# Reshaping an antibody against phosphoribosylglycinamide formyltransferase

Our target was phosphoribosylglycinamide formyltransferase from the Terrabacteria group: MSVRTSIKTLLLQENMTLTELAKIATETTGKQYTVDSLSRKLQNETMKFNEAEMLIKCIGYKINFEKTDKF

Our starting antibody Fv, numbered sequentially along each chain, was: VH: QVQLVQSGSEVKKPGASVKVSCKASGYTEGFSRISWVRQAPGQGLEWMGWIRPTNGNTKYGNNLQGRVTVTTDTSTATAYMEVRSLTSDDTAVYYCARFDFFSSGNYDDVWGQGTLVTVSS VL: DVVMTQSPLSLPVTLGQPASISCRSSQSDPLNGITPPLNWFQQRPGQSPRRLIYKDEDRDSGVPDRFSGSGSGTTFTLKISRVEAEDVGIYYCMQHLFGIETFGQGTKVEIK

Predicted structure:
Amino acid sequence: MSVRTSIKTLLLQENMTLTELAKIATETTGKQYTVDSLSRKLQNETMKFNEAEMLIKCIGYKINFEKTDKF
Amino acid sequence: QVQLVQSGSEVKKPGASVKVSCKASGYTEGFSRISWVRQAPGQGLEWMGWIRPTNGNTKYGNNLQGRVTVTTDTSTATAYMEVRSLTSDDTAVYYCARFDFFSSGNYDDVWGQGTLVTVSS
Amino acid sequence: DVVMTQSPLSLPVTLGQPASISCRSSQSDPLNGITPPLNWFQQRPGQSPRRLIYKDEDRDSGVPDRFSGSGSGTTFTLKISRVEAEDVGIYYCMQHLFGIETFGQGTKVEIK
């Protein structure tokens, strides 16, 4: 599941709009987020991992990372 | 400081409806959900639903089978919760609450004082 | 449907000793590496509930540092490092998943 699909799934299930996500993200980071900027990033898959993680946290979730030892 | 003040206790007969109010004082933020949680005597907490005041979006628990309606009146900063077709199993203390889990994290939870609804013949 | 299972349901403790409460979610990995937040609430006798921990391990403001949350996956723990008389009450875990808020059954903490 891509980051874009995960964020869209969470928004749908939480009954949260892009307007609300943009508002929360702007207040959390101090960086201006708009519906247009988020929509473009989600459509074009240009979102960096750190930004996607921040958005998932704005919705109230977190990403778990598992440590992998390769020999 | 934000407070949630609920309407007073009620005694109802089976089959009636009850509508509990939850007025916010000092509360101005539009991100939070107002959740409704009930607690039957000697029992645990049971989530009933929430409303997001900024857009009116709601979510409900399945345990009440469509008998619950949650609304807001933003002009009075008041949320309402109505339970229809009451039975004795609906006897409980009903709480409204705001508990924010967003990453902005600046908002401690706020609970109303609770409203006892007693359903008896 | 998510089920949150707490253990133990009754926890008699000695003042000044540690206490530990476990909470298990029936939902293991609903979003393949994205986990829903878990919260802990305290309800003192005759009072409304109060959140202690949000997002698994973050303390709300004013919550004493003797309270800590931990866990991963489906198993979560609330610890009280040294129980005080004011800690008597019922403790609930709650997971928020897809807009549904599911409480555990509660753990009654009493001084023995």

All the structures and binding effects that follow were predicted by computer, and none was measured at the bench.

## 1. VL Gly33Gln and Leu97Ile

We began with VL Gly33Gln and Leu97Ile. In CDR-L1, Gly33 made a backbone-to-backbone hydrogen bond with target Asn64, while Leu97 in CDR-L3 only grazed target Glu14 and Tyr61.

Predicted affinity fell against the starting design, our first baseline. No reliable bound structure emerged, so neither change could be singled out.

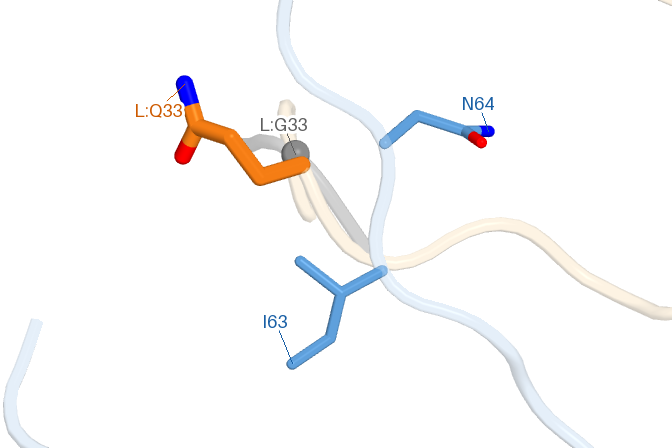
VL Gly33Gln, with the old residue in gray, the new in orange, and target Ile63 and Asn64 in blue. The close-ups each come from a single predicted structure, whose polar contacts are dashed; the text counts only contacts that most of the models share.

## 2. VH Phe101Glu and VL Gly99Trp

Next came VH Phe101Glu in CDR-H3 and VL Gly99Trp in CDR-L3. The phenylalanine rested on target Gly60, and the glycine's backbone hydrogen-bonded to target Glu14.

The calculation disfavored the pair and left its binding geometry uncertain. Burying a charge or crowding Glu14 with a large ring might have been responsible.

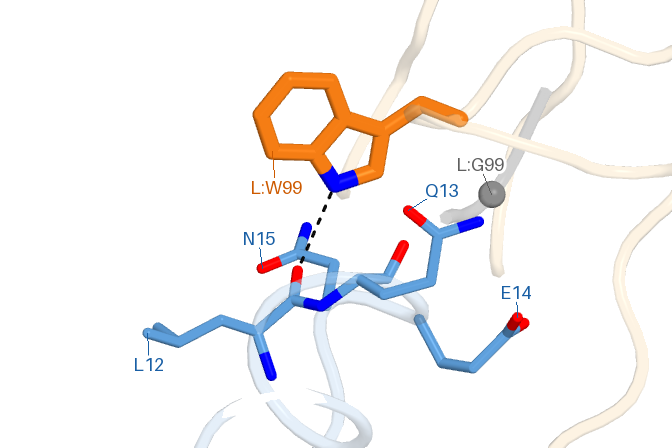
VL Gly99Trp beside target Leu12, Gln13, Glu14 and Asn15.

## 3. VH Ser103Ile and VL His96Tyr

This variant combined VH Ser103Ile with VL His96Tyr. The CDR-H3 serine lay against target Lys57, their backbones hydrogen-bonded, while the CDR-L3 histidine touched and hydrogen-bonded to target Glu14.

It was expected to be a weaker binder, and the baseline stood. There was no dependable model to inspect, but tyrosine may have been too large for the space beside Glu14.

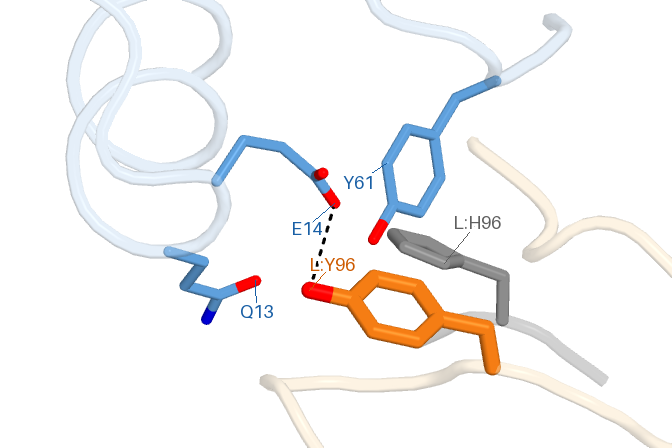
VL His96Tyr with target Gln13, Glu14 and Tyr61.

## 4. VH Phe101Gln and VL Pro37Phe

VH Phe101Gln removed the ring lying on target Gly60. VL Pro37Phe put one into CDR-L1, where proline had touched target Gly60 and Tyr61.

Predicted affinity rose sharply, and this became the baseline. VL Phe37 spread across target Lys57, Gly60, Tyr61 and Lys62, while VH Gln101 hardly reached Gly60. Elsewhere, VH Arg52 gained a salt bridge to target Glu14, and VH Phe102 met target Cys58. The new ring plausibly covered this helix-to-strand turn better than proline could, although the two changes were never tested separately.

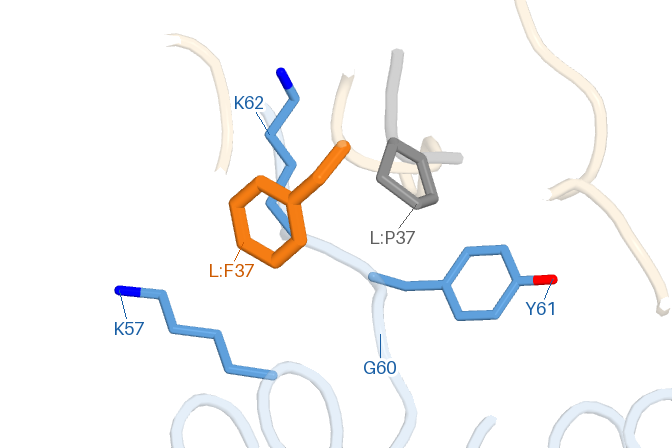
VL Pro37Phe with target Lys57, Gly60, Tyr61 and Lys62.

## 5. VL Asn32Gly

VL Asn32Gly removed a CDR-L1 side chain that had no lasting contact with the target.

Predicted affinity was essentially unchanged, so asparagine stayed. Glycine made no persistent contact either, suggesting that there had been little to lose.

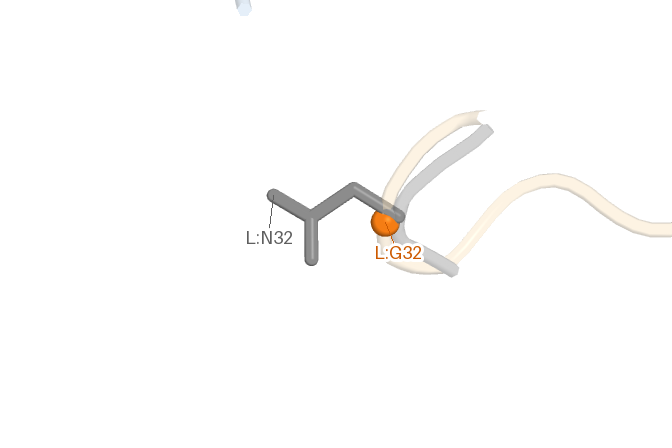
VL Asn32Gly, with no target residue near enough to show.

## 6. VL Asp56Ser and Gly99Ile

VL Asp56Ser took away the CDR-L2 carboxylate that paired with target Lys62. Alongside it, VL Gly99Ile added a branched side chain where the backbone bonded to target Glu14.

The combination was computed to be strongly unfavorable and was dropped. The antibody could not be placed with confidence. Serine could not supply a salt bridge, and isoleucine may have distorted CDR-L3; either might have contributed.

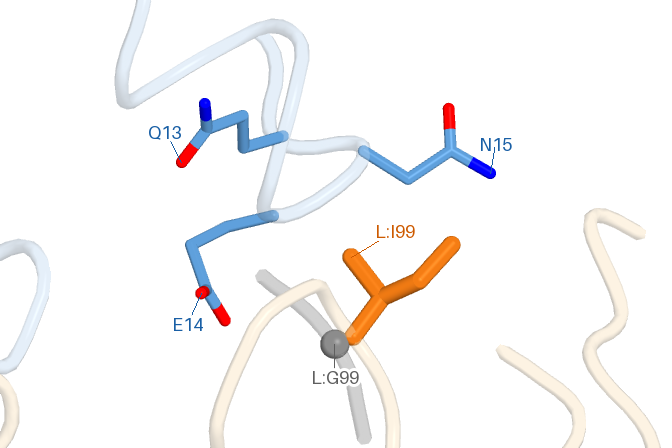
VL Gly99Ile near target Gln13, Glu14 and Asn15.

## 7. VL Ile34Phe and His96Gln

VL Ile34Phe enlarged a CDR-L1 residue nestled against target Ile56 and Tyr61, and VL His96Gln replaced the ring bonded to target Glu14.

The calculation had no clear preference, and the baseline remained. Phe34 additionally reached target Ser6, Leu10 and Ile63, and Gln96 kept the hydrogen bond. However, VH Arg52 lost its bridge to Glu14, and VL Asp29 approached the like-charged target Glu66. Gains and losses may have cancelled.

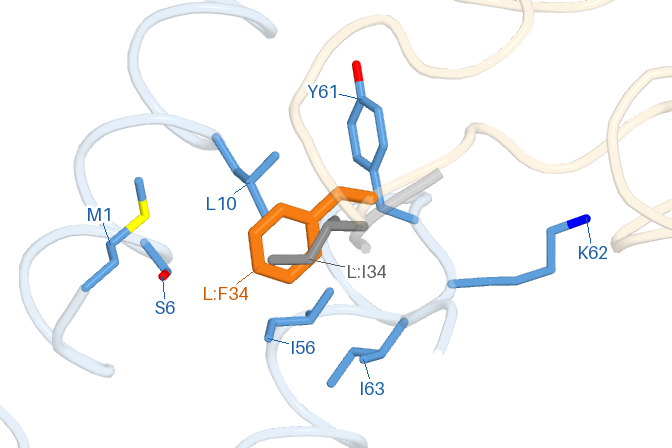
VL Ile34Phe among target residues including Ser6, Leu10, Ile56, Tyr61 and Ile63.

## 8. VL Gly33Thr

VL Gly33Thr changed only the glycine whose backbone paired with target Asn64.

This variant was expected to be a weaker binder and was set aside. Yet the backbone bond survived, and VH Tyr107 gained a hydrogen bond to target Glu27, so the contacts did not explain the decline. Perhaps the loop needed a conformation easiest for glycine, which would also fit the earlier glutamine variant.

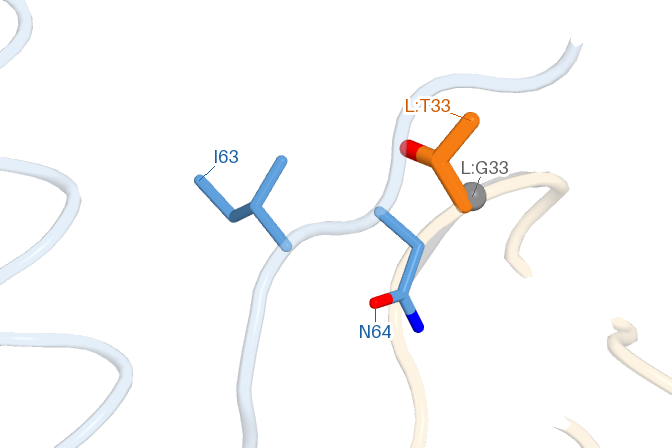
VL Gly33Thr beside target Ile63 and Asn64.

## 9. VH Phe102Leu and VL Phe98Tyr

Two rings changed in VH Phe102Leu and VL Phe98Tyr. The first, in CDR-H3, contacted target Ile24, Lys57 and Cys58. The second, in CDR-L3, leaned on target Gln13, with its backbone bonded to target Tyr61.

Predicted affinity held about level, and neither change was kept. Leu102 touched target Ile24 and Ile59, while Tyr98 reproduced the old contacts. A smaller hydrophobic residue apparently sufficed beside Ile24.

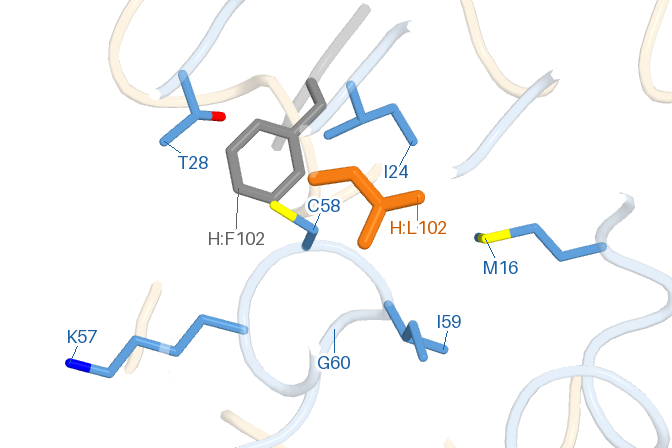
VH Phe102Leu with target residues including Ile24, Lys57, Cys58 and Ile59.

## 10. VH Phe102Ile and VL Gly99Asn

VH Phe102Ile replaced that same ring beside target Ile24, while VL Gly99Asn revisited the backbone contact with target Glu14.

The pair was computed to be roughly neutral, leaving the baseline in place. Ile102 retained only Ile24. Asn99 kept its backbone bond, lay against Glu14 and added a hydrogen bond to the backbone of target Gln13, though some packing elsewhere disappeared. Glycine therefore seemed replaceable here, at least by a modest polar residue.

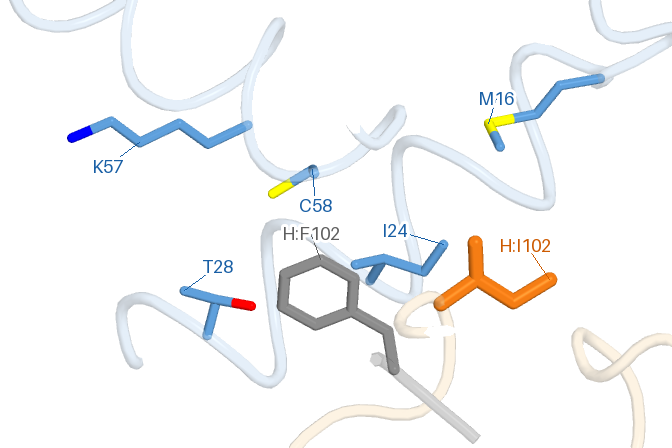
VH Phe102Ile with target Met16, Ile24, Thr28, Lys57 and Cys58.

## 11. VL Thr35Trp and Phe37Gln

Back in CDR-L1 came VL Thr35Trp and Phe37Gln. Thr35 paired its backbone with target Lys62 and hydrogen-bonded to target Asn64, while Phe37 covered the turn around target Gly60.

Predicted affinity fell steeply, and both were discarded. No trustworthy bound arrangement was found. Losing the aromatic cover was a plausible cause, but tryptophan could also have disrupted the backbone pairing.

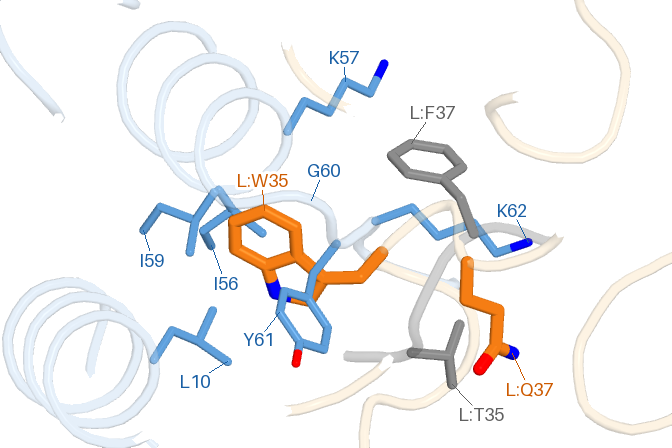
VL Thr35Trp and Phe37Gln laid onto the earlier design's pose, with target residues including Lys57, Gly60, Tyr61 and Lys62.

## 12. VL Asn32Arg

VL Asn32Arg introduced a positive charge where asparagine had no stable target partner.

The calculation rated it about equal to the baseline, which stayed. Arginine found no partner either, and despite some shifted contacts elsewhere, the position again appeared tolerant.

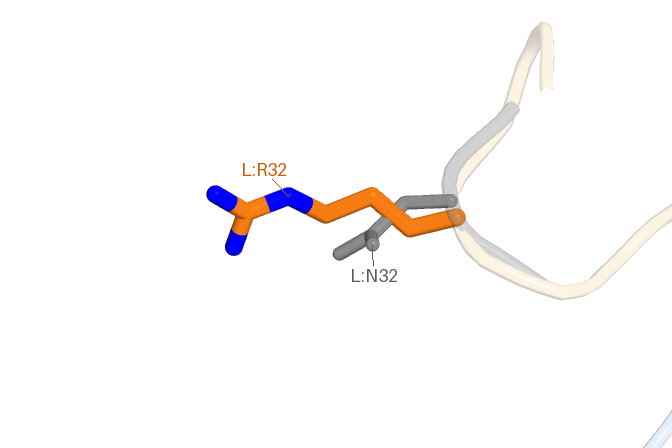
VL Asn32Arg, with no target residue within drawing range.

## 13. VL His96Asn

VL His96Asn, on its own, replaced the histidine that pressed against target Glu14 and hydrogen-bonded to it.

The change was favored by the calculation and entered the baseline. Asn96 kept the hydrogen bond without the packing, and VH Arg52 lost its salt bridge to Glu14, so the contacts offered no obvious explanation. A compact amide may have fitted more comfortably, consistent with the neutral glutamine and disfavored tyrosine variants, though each carried a second change.

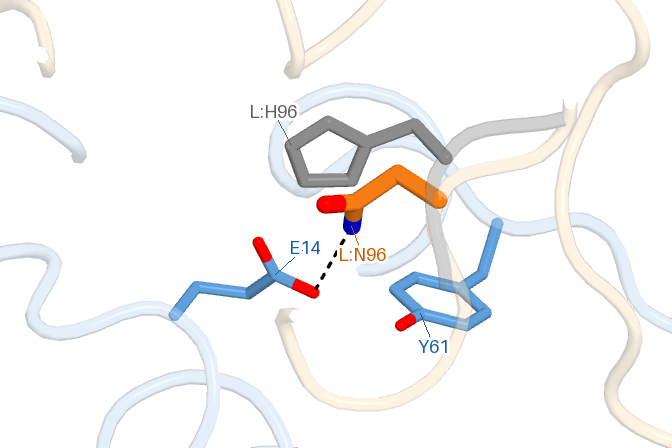
VL His96Asn beside target Glu14 and Tyr61.

## 14. VH Phe31Leu and VL Thr35Val

VH Phe31Leu shrank a CDR-H1 residue lying on target Thr19, Glu20 and Lys23. VL Thr35Val removed the hydroxyl from a residue hydrogen-bonded to target Lys62 and Asn64.

Predicted affinity scarcely moved, and neither was carried forward. Leu31 lost steady contact. Val35 kept the backbone bond to Lys62 and rested against both Lys62 and Asn64, suggesting that the hydroxyl was dispensable while the backbone pairing held.

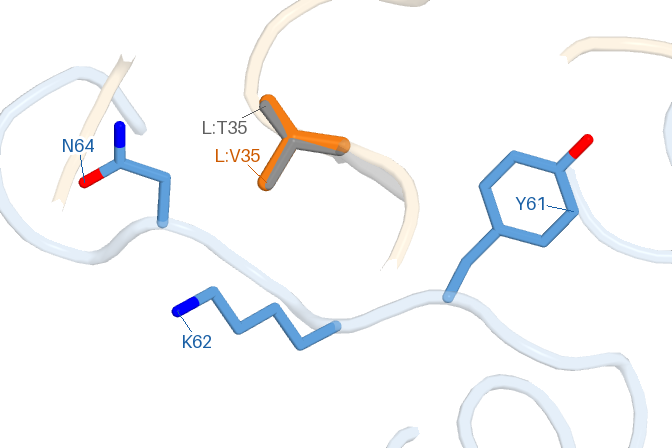
VL Thr35Val alongside target Tyr61, Lys62 and Asn64.

## 15. VH Arg52Lys and Asn55Asp

VH Arg52Lys and Asn55Asp both lay in CDR-H2. In this baseline, Arg52 formed a salt bridge with target Glu20, bonded to the backbones of target Glu14 and Asn15, and lay against Asn15 and Met16. Asn55 merely brushed target Asn15.

This variant was expected to be a stronger binder and became the baseline. Lys52 kept the Glu20 bridge and the Asn15 backbone bond, and Asp55 hydrogen-bonded to Asn15. VH Arg33 gained a bond to the Glu14 backbone, although some packing was lost. The polar network may have fitted better, but neither change could take sole credit.

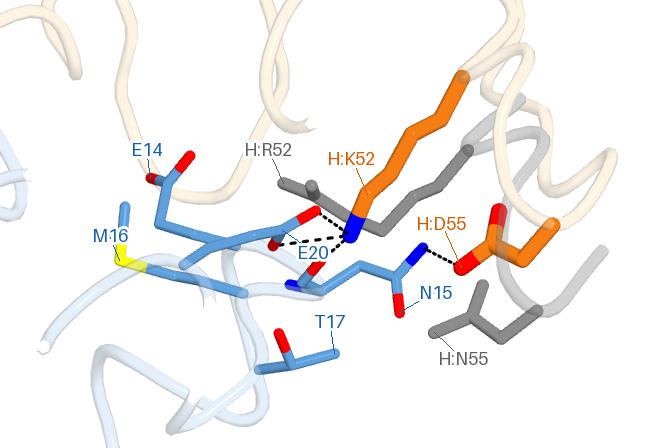
VH Arg52Lys and Asn55Asp with target Glu14, Asn15, Met16, Thr17 and Glu20.

## 16. VH Tyr107Arg

VH Tyr107Arg put a positive charge in CDR-H3, where tyrosine only skimmed target Glu27.

It was computed to make little difference and was not retained. Arginine formed no lasting contact, perhaps because an exposed salt bridge offered little advantage over staying in water.

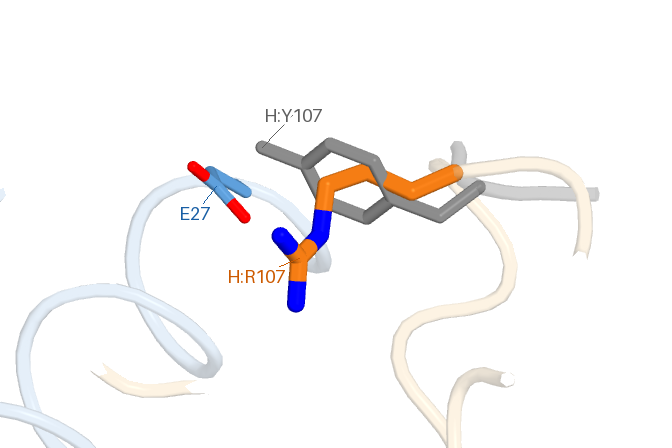
VH Tyr107Arg near target Glu27.

## What the predictions favored

The best design was variant 15, carrying VH Arg52Lys, Asn55Asp and Phe101Gln with VL Pro37Phe and His96Asn. Its interface was confidently modelled, and its predicted affinity was far above that of the start.

Its sequence was: VH: QVQLVQSGSEVKKPGASVKVSCKASGYTEGFSRISWVRQAPGQGLEWMGWIKPTDGNTKYGNNLQGRVTVTTDTSTATAYMEVRSLTSDDTAVYYCARFDQFSSGNYDDVWGQGTLVTVSS VL: DVVMTQSPLSLPVTLGQPASISCRSSQSDPLNGITPFLNWFQQRPGQSPRRLIYKDEDRDSGVPDRFSGSGSGTTFTLKISRVEAEDVGIYYCMQNLFGIETFGQGTKVEIK

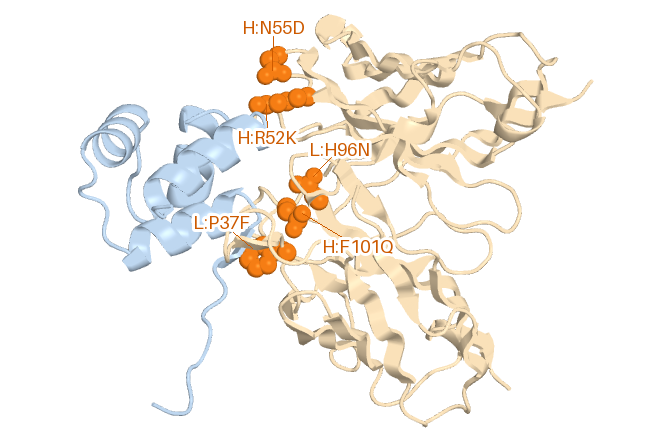
The final complex, with the target pale blue, the binder pale orange, and side chains differing from the start as orange spheres.

So what did this target want? Along its Gly60 to Asn64 stretch, the predictions favored backbone pairing through VL Gly33, Thr35 and Phe37. Around that pairing they favored a hydrophobic residue at VL 34, an acid at VL 56 facing target Lys62, and an aromatic ring at VL 37, which arrived together with VH Gln101.

Around target Glu14, Asn15 and Glu20, they favored polar partners: positive charges at VH 33 and 52, hydrogen-bonding side chains at VH 55 and 57, and a compact amide at VL 96. At VH 102, all three hydrophobic residues served similarly.

The predictions argued against replacing VL Gly33. With less certainty, since the changes came in pairs, they also discouraged bulky residues at VL 35, 96 and 99, glutamate at VH 101, isoleucine at VH 103, and giving up either the VL Phe37 ring or the VL Asp56 charge.